Antibody Fv variants against a Halobacteroidaceae hydrogenase maturation protease

The starting design is an antibody Fv modelled against the hydrogenase maturation protease from Halobacteroidaceae. All structures and binding effects described here are computed, not measured. Numbering runs sequentially along each chain and follows no antibody scheme.

Target sequence: MSYRLAVIGLGDIRKQDKGVAIYLIEKLKVMFSEKLDISFINGGADGEDLFETLQSIQAEKVVILDTMRELIQPGELDYLIIKPTESKSLKELLMVTIGIFSDSWGKKLSTALSDKFYDILNKISNIIKDLLN

Starting design: VH: QVQLQQSGPRLVRPSQTLSLTCAISGDSISSLEYLWSWIRQSPSRGLEWLGRTSLGNKPTNDYAVSVKSRITVNPDTSRNQFTLQLNSVTPEDTALYYCARIVRLYSRLIFDYWGQGTLVTVSS VL: QSALTQPASVSGSPGQSITISCTGTSSDVGYNSYVSWYQQHPDKAPKVLLYDVSKRASGVSSRFSGSKSGNTASLTISGLQAEDQADYHCSSITTNNRWVFGGGTKLTVL

A model of the two together, with the target as the first chain:
């Protein structure tokens, strides 16, 4: 299967805000449901899942959504763009890391991150639209 | 396999700049999975994290408070390496210096691969 | 000195269990789950044992376990073996986004 864009969410919905990327993927699937050339993937809570996923996906561009409690201000986004130099089909890799408020056990976002969820969703949605052009 | 190979001087005079290089093999310095850091070790202070490569374009307390006015950590993508520059050294900067890889993904934030270490003496 | 407090040394006999403590503050060990442990043999770089308080790094024996209560984290080594003789370092991340280490604990296996 070949895609223009794959969007991979990394996280753990059992650990409050560490699940935000998974919740974002679920919403983005609906928002872009008519776009057949985009794949939305739950990359799991473990780094081994990501490597297997990256090797199996054939996409021109990849966006990875990850979380980080420290190093990035909670509610803020950090962006890192890589253009691979090796000769593969992948032309661009973007990592979006979401600063989070809490990584305690719990199956819901913290109130603070929940209040920012749709703003973050809109930012990610705009990035996707830009990458498809 | 990933290897971090360090190089640089073992003796530096007080007030000079300490410069060390960490060359990466088996991995890319540009990998999204990692950050790259310097850590030093001395009998009096134990292990002391000094600094790391930046996450992105925004400042994020990339350096330890004790050295932030004197330190720079620079990636060099063309050579697949990164450097430590520590200005205005004193004998208190005598230590065994390590470079180390930080696991960024899934917010693990651990040092999973280390260089071999470089003992640097600051003395007149 | 070091931001996190560890005992300078501990000792045990083969087959016994020992515990190494790591005491910080509510701004590091007591604040988040970023507690990790490193083993260092003489003349070698440290090697990660545990992260997230209690998760074992790849290839680390189940004899190594970790826990945390309040501002104190603990590393327990069960079934002590001669090769466990090494220095052990704890680490955490502060609310100011910086890594801090304990002073290290020398484990002697008698």
């Amino acid at each position: 299967m070949s895609y223009r864009l794959a969007v991979i969410g990394l996280g753990d919905i059992r650990k409050q805000d560490k699940g935000v990327a998974i919740y974002l993927i679920e919403k983005l699937k609906v928002m872009f449901s008519e776009k057949l050339d985009i794949s939305f993937i739950n990359g799991g809570a473990d780094g081994e899942d990501l490597f297997e996923t990256l090797q199996s996906i054939q996409a021109e561009k990849v966006v990875i959504l990850d979380t980080m409690r420290e190093l990035i201000q909670p509610g803020e986004l950090d962006y890192l763009i890589i253009k691979p130099t090796e000769s593969k089909s992948l032309k661009e890799l973007l990592m979006v890391t979401i600063g989070i408020f809490s990584d305690s056990w719990g199956k819901k976002l913290s109130t603070a991150l929940s209040d920012k969820f749709y703003d973050i969703l809109n930012k990610i949605s705009n990035i996707i639209k830009d990458l498809l052009n | 396999q990933v290897q971090l190979q360090q190089s640089g001087p073992r003796l530096v005079r007080p007030s000079q700049t300490l410069s060390l290089t960490c060359a990466i093999s088996g991995d890319s310095i540009s990998s999204l999975e990692y950050l790259w850091s310097w850590i030093r070790q001395s009998p009096s202070r134990g292990l002391e994290w000094l600094g790391r490569t930046s996450l992105g374009n925004k400042p994020t307390n990339d350096y330890a408070v004790s050295v932030k006015s004197r330190i720079t950590v620079n990636p060099d993508t063309s050579r697949n390496q990164f450097t430590l520059q520590l200005n205005s050294v004193t004998p208190e900067d005598t230590a065994l210096y390590y470079c180390a890889r930080i696991v960024r993904l899934y917010s693990r934030l651990i040092f999973d691969y280390w260089g071999q270490g470089t003992l640097v003496t600051v003395s007149s | 000195q070091s931001a996190l407090t560890q005992p300078a040394s501990v000792s045990g006999s083969p087959g016994q269990s020992i515990t190494i403590s790591c005491t910080g503050t509510s701004s590091d060990v007591g604040y988040n789950s970023y507690v990790s442990w490193y083993q260092q043999h003489p003349d070698k770089a440290p090697k990660v044992l545990l992260y997230d308080v209690s998760k074992r790094a790849s290839g680390v024996s189940s004899r190594f376990s970790g826990s945390k209560s309040g501002n104190t984290a603990s590393l327990t080594i069960s079934g002590l073996q001669a090769e466990d003789q090494a220095d052990y370092h704890c680490s955490s991340i502060t609310t100011n986004n910086r890594w801090v280490f304990g002073g290290g604990t020398k484990l002697t296996v008698l």

In CDR-H3, heavy-chain Y106 lies against target L10 and G44 to D46, while heavy-chain R104 and R108 form salt bridges with target D78 and D46. Heavy-chain L32, L55, L105 and L109 cover nonpolar surface that includes target M68, L71 and M95. The light-chain loops gather around target R69, E70 and L71. This design is the first reference, and a variant replaces the reference only when predicted to bind better.

1. Heavy-chain S107L replaces a CDR-H3 serine that lightly brushes target K18 and D66 to R69. Compared with the reference, it produces much looser predicted binding. The variant cannot be placed reliably on the target, probably because leucine is too bulky for a position so close to this stretch of the protease.

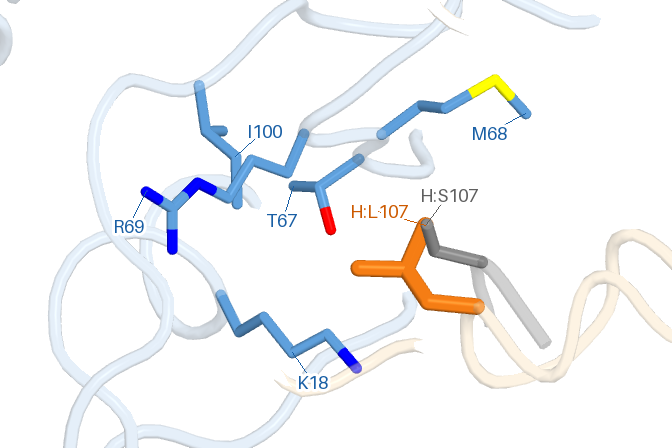
Heavy-chain S107L overlaid on the reference pose, with the old side chain gray, the new one orange, and target K18, T67, M68, R69 and I100 blue. These views use one predicted model apiece and draw its polar contacts as dashes; a bond that most other predictions lack is treated as absent in the text.

2. Heavy-chain R52Q changes a CDR-H2 arginine that only grazes target L71. It leaves the Fv a far weaker binder in the prediction, with no dependable binding mode. So slight a contact does not explain the loss, though the arginine may support neighbouring loops.

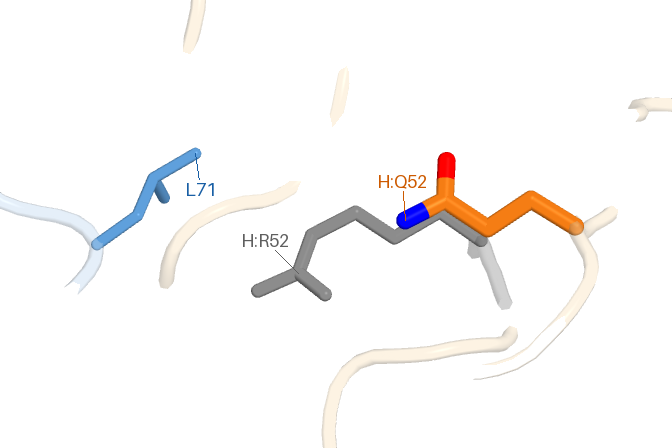
Heavy-chain R52Q beside target L71.

3. Heavy-chain S30Y and R108Y replace a serine at the edge of target I82 and the arginine paired with target D46. Of the reference and this variant, neither is predicted to be the better binder, so the reference stays. Both tyrosines make only glancing contact. The salt bridge goes, as does some packing against target M95, but heavy-chain N57 gains a hydrogen bond to target D78 and heavy-chain K58 a salt bridge to target E76. These changes may offset one another.

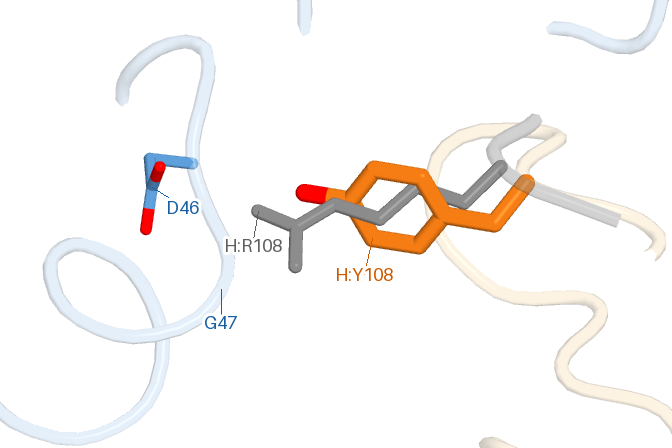
Heavy-chain R108Y with target D46 and G47.

4. Heavy-chain Y106G removes a side chain that rests against target L10, G44, A45 and D46 and hydrogen-bonds to the backbone of target G43 and G44. Relative to the reference, it gives looser computed binding. No reliable placement emerges. Glycine offers neither ring nor hydroxyl, so it probably leaves this site unfilled and may also make CDR-H3 more flexible.

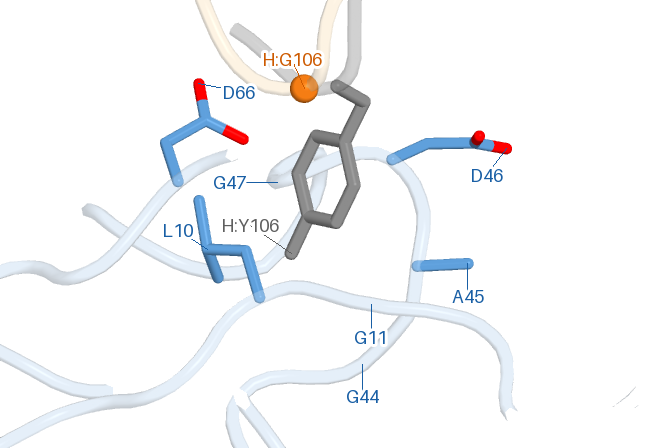
Heavy-chain Y106G among target L10, G11, G44 to G47 and D66.

5. Heavy-chain L105N changes a leucine lying against target L50 and M95, and light-chain N32E changes a CDR-L1 asparagine that skims target R69 and E70. Together they are predicted to leave a much weaker binder, whose position on the target is uncertain. An amide may suit the nonpolar patch poorly, and the new glutamate may repel target E70, but the effects cannot be separated.

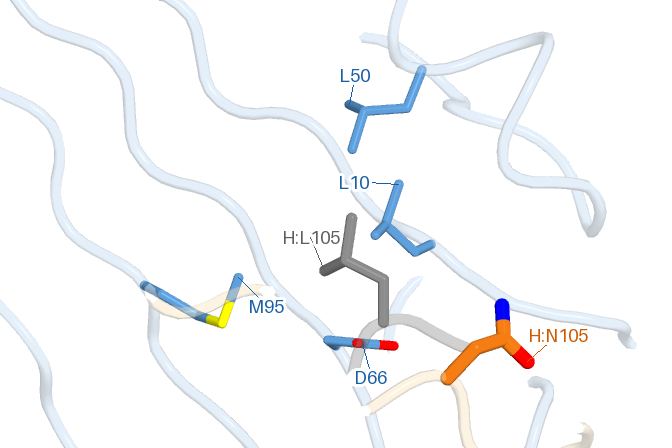
Heavy-chain L105N overlaid on the reference pose, with target L10, L50, D66 and M95.

6. Heavy-chain Y106L and R108N replace the tyrosine lying along target G43 to D46 and the arginine that pairs with target D46. Between reference and variant, the better predicted binder is the reference, by a wide margin. The variant has no trustworthy modelled complex. Leucine lacks the tyrosine's hydroxyl and asparagine lacks the arginine's charge and reach, so the pair plausibly loosens the hold on this target loop.

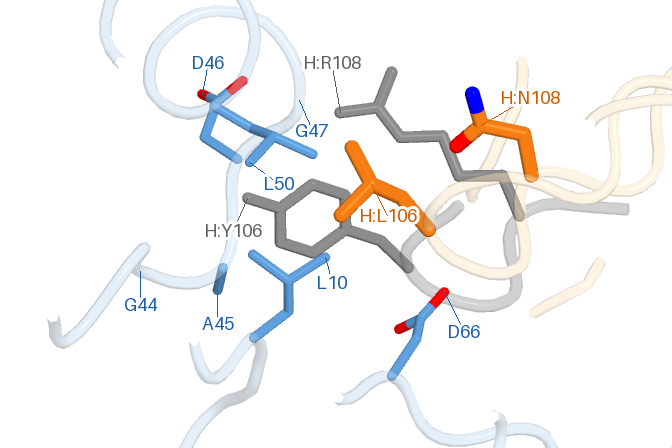
Heavy-chain Y106L and R108N with target L10, G44 to G47, L50 and D66.

7. Light-chain I93V shortens a CDR-L3 side chain that sits against target E70. Set against the reference, it produces far looser modelled binding, and the Fv finds no well-defined position. Close packing may matter here, although the contacts alone do not explain so large a cost for one carbon.

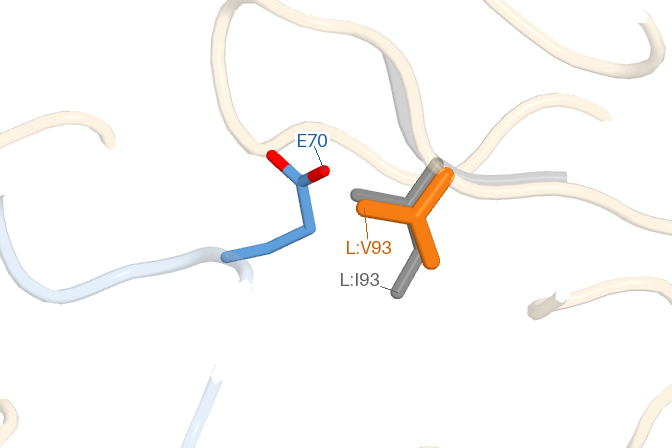
Light-chain I93V beside target E70.

8. Heavy-chain R104I removes an arginine that pairs with target D78, leans on target M95 and hydrogen-bonds to target T97, while light-chain N32W enlarges the residue bordering target R69 and E70. The substitutions leave what is expected to be a far weaker binder. Its contacts cannot be assigned with confidence. Lost polar interactions, crowding by the tryptophan, or both could be responsible.

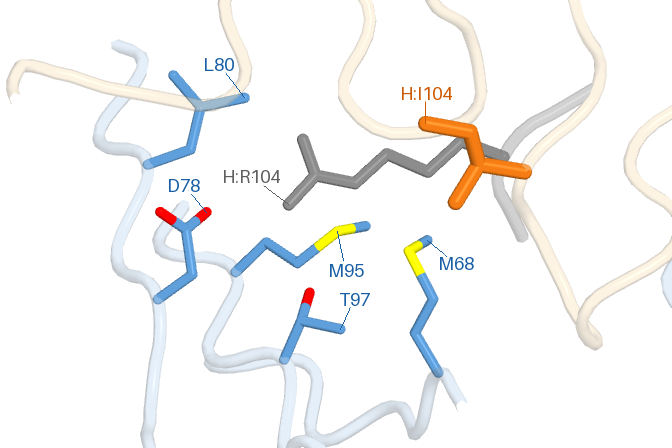
Heavy-chain R104I overlaid on the reference pose, with target M68, D78, L80, M95 and T97.

9. Heavy-chain S107G and light-chain N32S shrink residues in marginal contact, the first with target K18 and D66 to R69, the second with target R69 and E70. Of the two designs, the variant is by far the better predicted binder, and it becomes the reference. The glycine forms a backbone-to-backbone hydrogen bond with target T67, and the new serine hydrogen-bonds to target E70. Heavy-chain K58 gains a salt bridge to target E76, while heavy-chain L105 loses its packing and light-chain Y34 its hydrogen bond to target R69. Smaller residues probably let the loops fit more closely, though neither substitution can be credited alone.

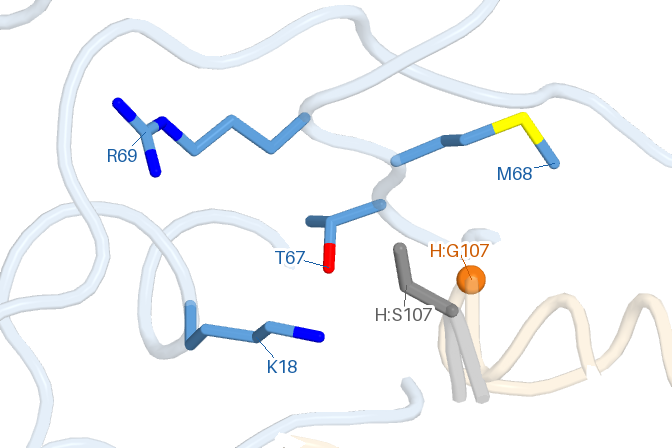
Heavy-chain S107G with target K18, T67, M68 and R69.

10. Heavy-chain R52F and K58V alter CDR-H2, where the arginine grazes target L71 and the lysine pairs with target E76 and hydrogen-bonds to target L77 and D78. Compared with the new reference, they produce much looser predicted binding, without a credible docked arrangement. Valine cannot keep the salt bridge, but step 2 suggests that losing the arginine could be damaging enough by itself.

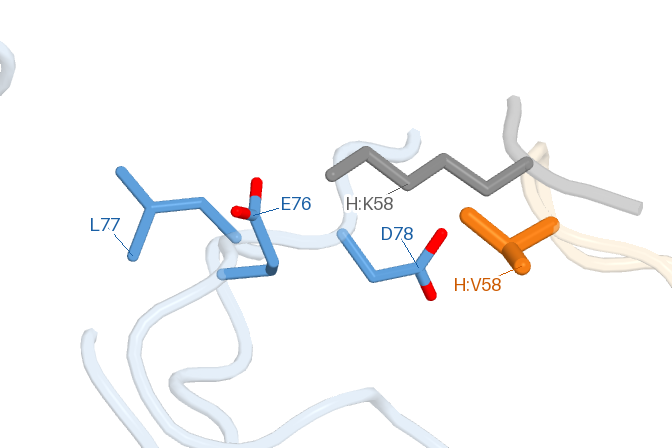
Heavy-chain K58V with target E76, L77 and D78.

11. Heavy-chain S30Y, on the fringe of target I82, comes with heavy-chain L109F, at a leucine nestled against target M68, E70 and L71. The pair leaves the Fv a much weaker binder by computation. The tyrosine stays peripheral, and the phenylalanine still meets target M68 and L71. CDR-L1 gains contact with target E70, but light-chain I93 loses it, and the links from heavy-chain G107 to target T67 and heavy-chain R104 to target D78 disappear. The phenylalanine may displace CDR-H3, although it is not tested alone.

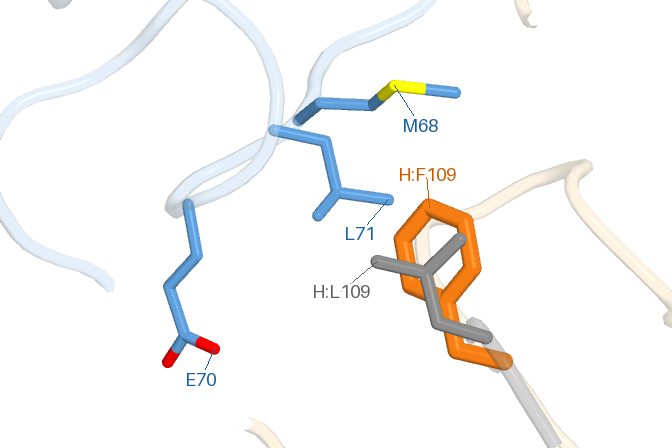
Heavy-chain L109F with target M68, E70 and L71.

12. Light-chain R98Q changes a CDR-L3 arginine that has no persistent contact with the target. Of the reference and the variant, the prediction favors the variant, which is carried forward as the reference. The glutamine also stays off the target. Heavy-chain G56 gains a backbone hydrogen bond to target D78 and heavy-chain K58 settles against target L77, while CDR-H3 loses its salt bridge to target D78 and hydrogen bonds to target K18 and T67. The benefit appears indirect, and the contacts do not clearly account for it.

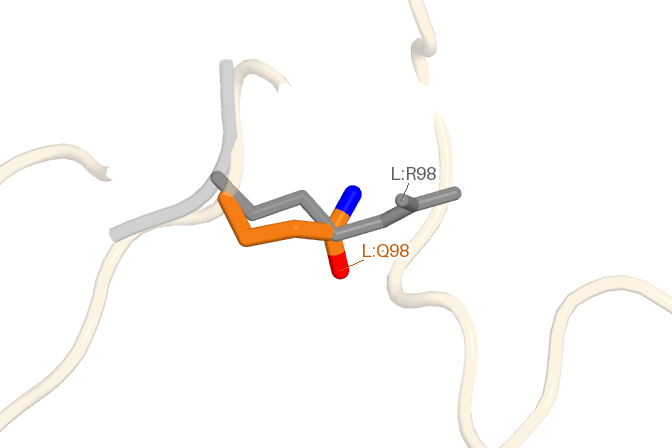
Light-chain R98Q, with no target residue near enough to show.

13. Heavy-chain E33I and N57L replace a glutamate that brushes target F51 and an asparagine that hydrogen-bonds to target D78 and Y79 and lies against the latter. Against the reference, they yield far looser predicted binding. The isoleucine gains packing with target F51 and M95, but the leucine keeps only a backbone hydrogen bond to target D78, and heavy-chain L55 and G56 lose their contacts with that aspartate. Disruption of CDR-H2 may outweigh the added nonpolar contact, though neither substitution is isolated.

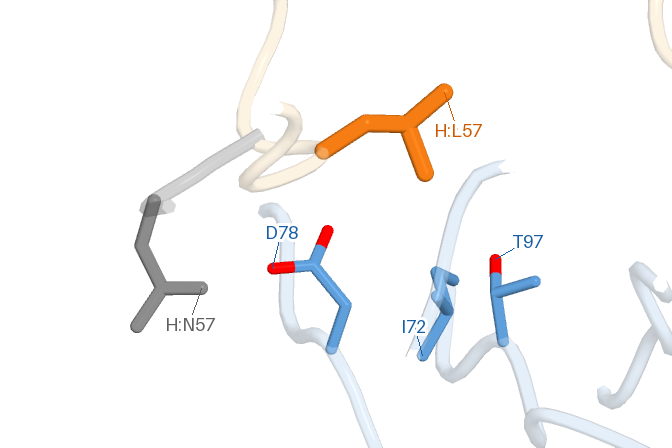
Heavy-chain N57L, with the reference overlaid on the variant's pose, near target I72, D78 and T97.

14. Heavy-chain S31N changes a CDR-H1 serine in faint contact with target I82. It leaves the Fv about an equally good binder in the model and is not kept. The asparagine makes no lasting target contact. Heavy-chain R104 gains packing with target M95, while CDR-H2 gives up some contact with target L77 and D78. This position probably lies far enough out to accept either small polar residue.

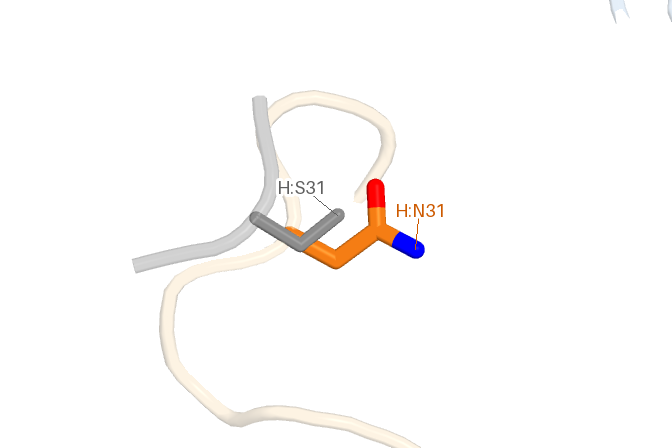
Heavy-chain S31N, with no target residue within drawing range.

15. Light-chain I93E replaces the isoleucine resting against target E70. Of the two designs, the reference is predicted to be much the better binder. The variant has no reliably modelled interface. Repulsion from target E70 is plausible, but because valine also fares badly here, loss of the isoleucine's particular shape may matter as much.

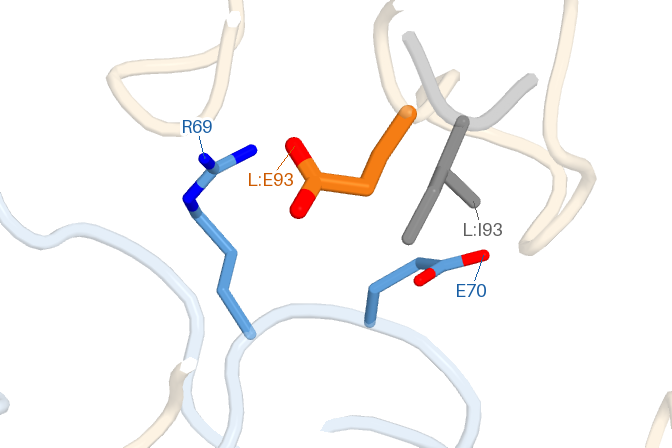
Light-chain I93E with target R69 and E70.

The best design overall is the step 12 variant, which carries heavy-chain S107G with light-chain N32S and R98Q. It is predicted to bind far better than the starting design, and its interface is modelled with confidence.

Final design: VH: QVQLQQSGPRLVRPSQTLSLTCAISGDSISSLEYLWSWIRQSPSRGLEWLGRTSLGNKPTNDYAVSVKSRITVNPDTSRNQFTLQLNSVTPEDTALYYCARIVRLYGRLIFDYWGQGTLVTVSS VL: QSALTQPASVSGSPGQSITISCTGTSSDVGYSSYVSWYQQHPDKAPKVLLYDVSKRASGVSSRFSGSKSGNTASLTISGLQAEDQADYHCSSITTNNQWVFGGGTKLTVL

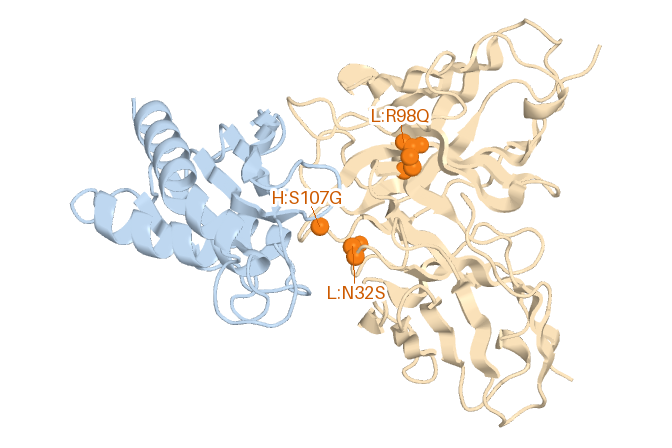
The whole final complex, with the target pale blue, the Fv pale orange, and heavy-chain S107G and light-chain N32S and R98Q marked by orange spheres.

The predictions favor a close fit along target T67 to L71. That means small residues at heavy-chain 107 and light-chain 32, where glycine and serine help as a pair, with leucine retained at heavy-chain 109 and isoleucine at light-chain 93. At the target loop from G43 to D46, they favor the ring and hydroxyl of heavy-chain Y106. Along the target strand from E76 to Y79, the preferred design uses polar heavy-chain N57 and positively charged heavy-chain K58, while heavy-chain L32, L55 and L105 cover nonpolar patches. Residues with little direct contact count too: arginine is favored over glutamine at heavy-chain 52, and the reverse at light-chain 98.

The predictions argue against bulk at heavy-chain 107, removal of the side chain at heavy-chain 106, and a shorter or acidic residue at light-chain 93. Paired substitutions give less certain warnings against an aromatic residue at heavy-chain 109, a polar one at heavy-chain 105, and nonpolar replacements for heavy-chain N57, K58 or R104. Heavy-chain 31, and possibly heavy-chain 30 and 108, appear to allow the most freedom.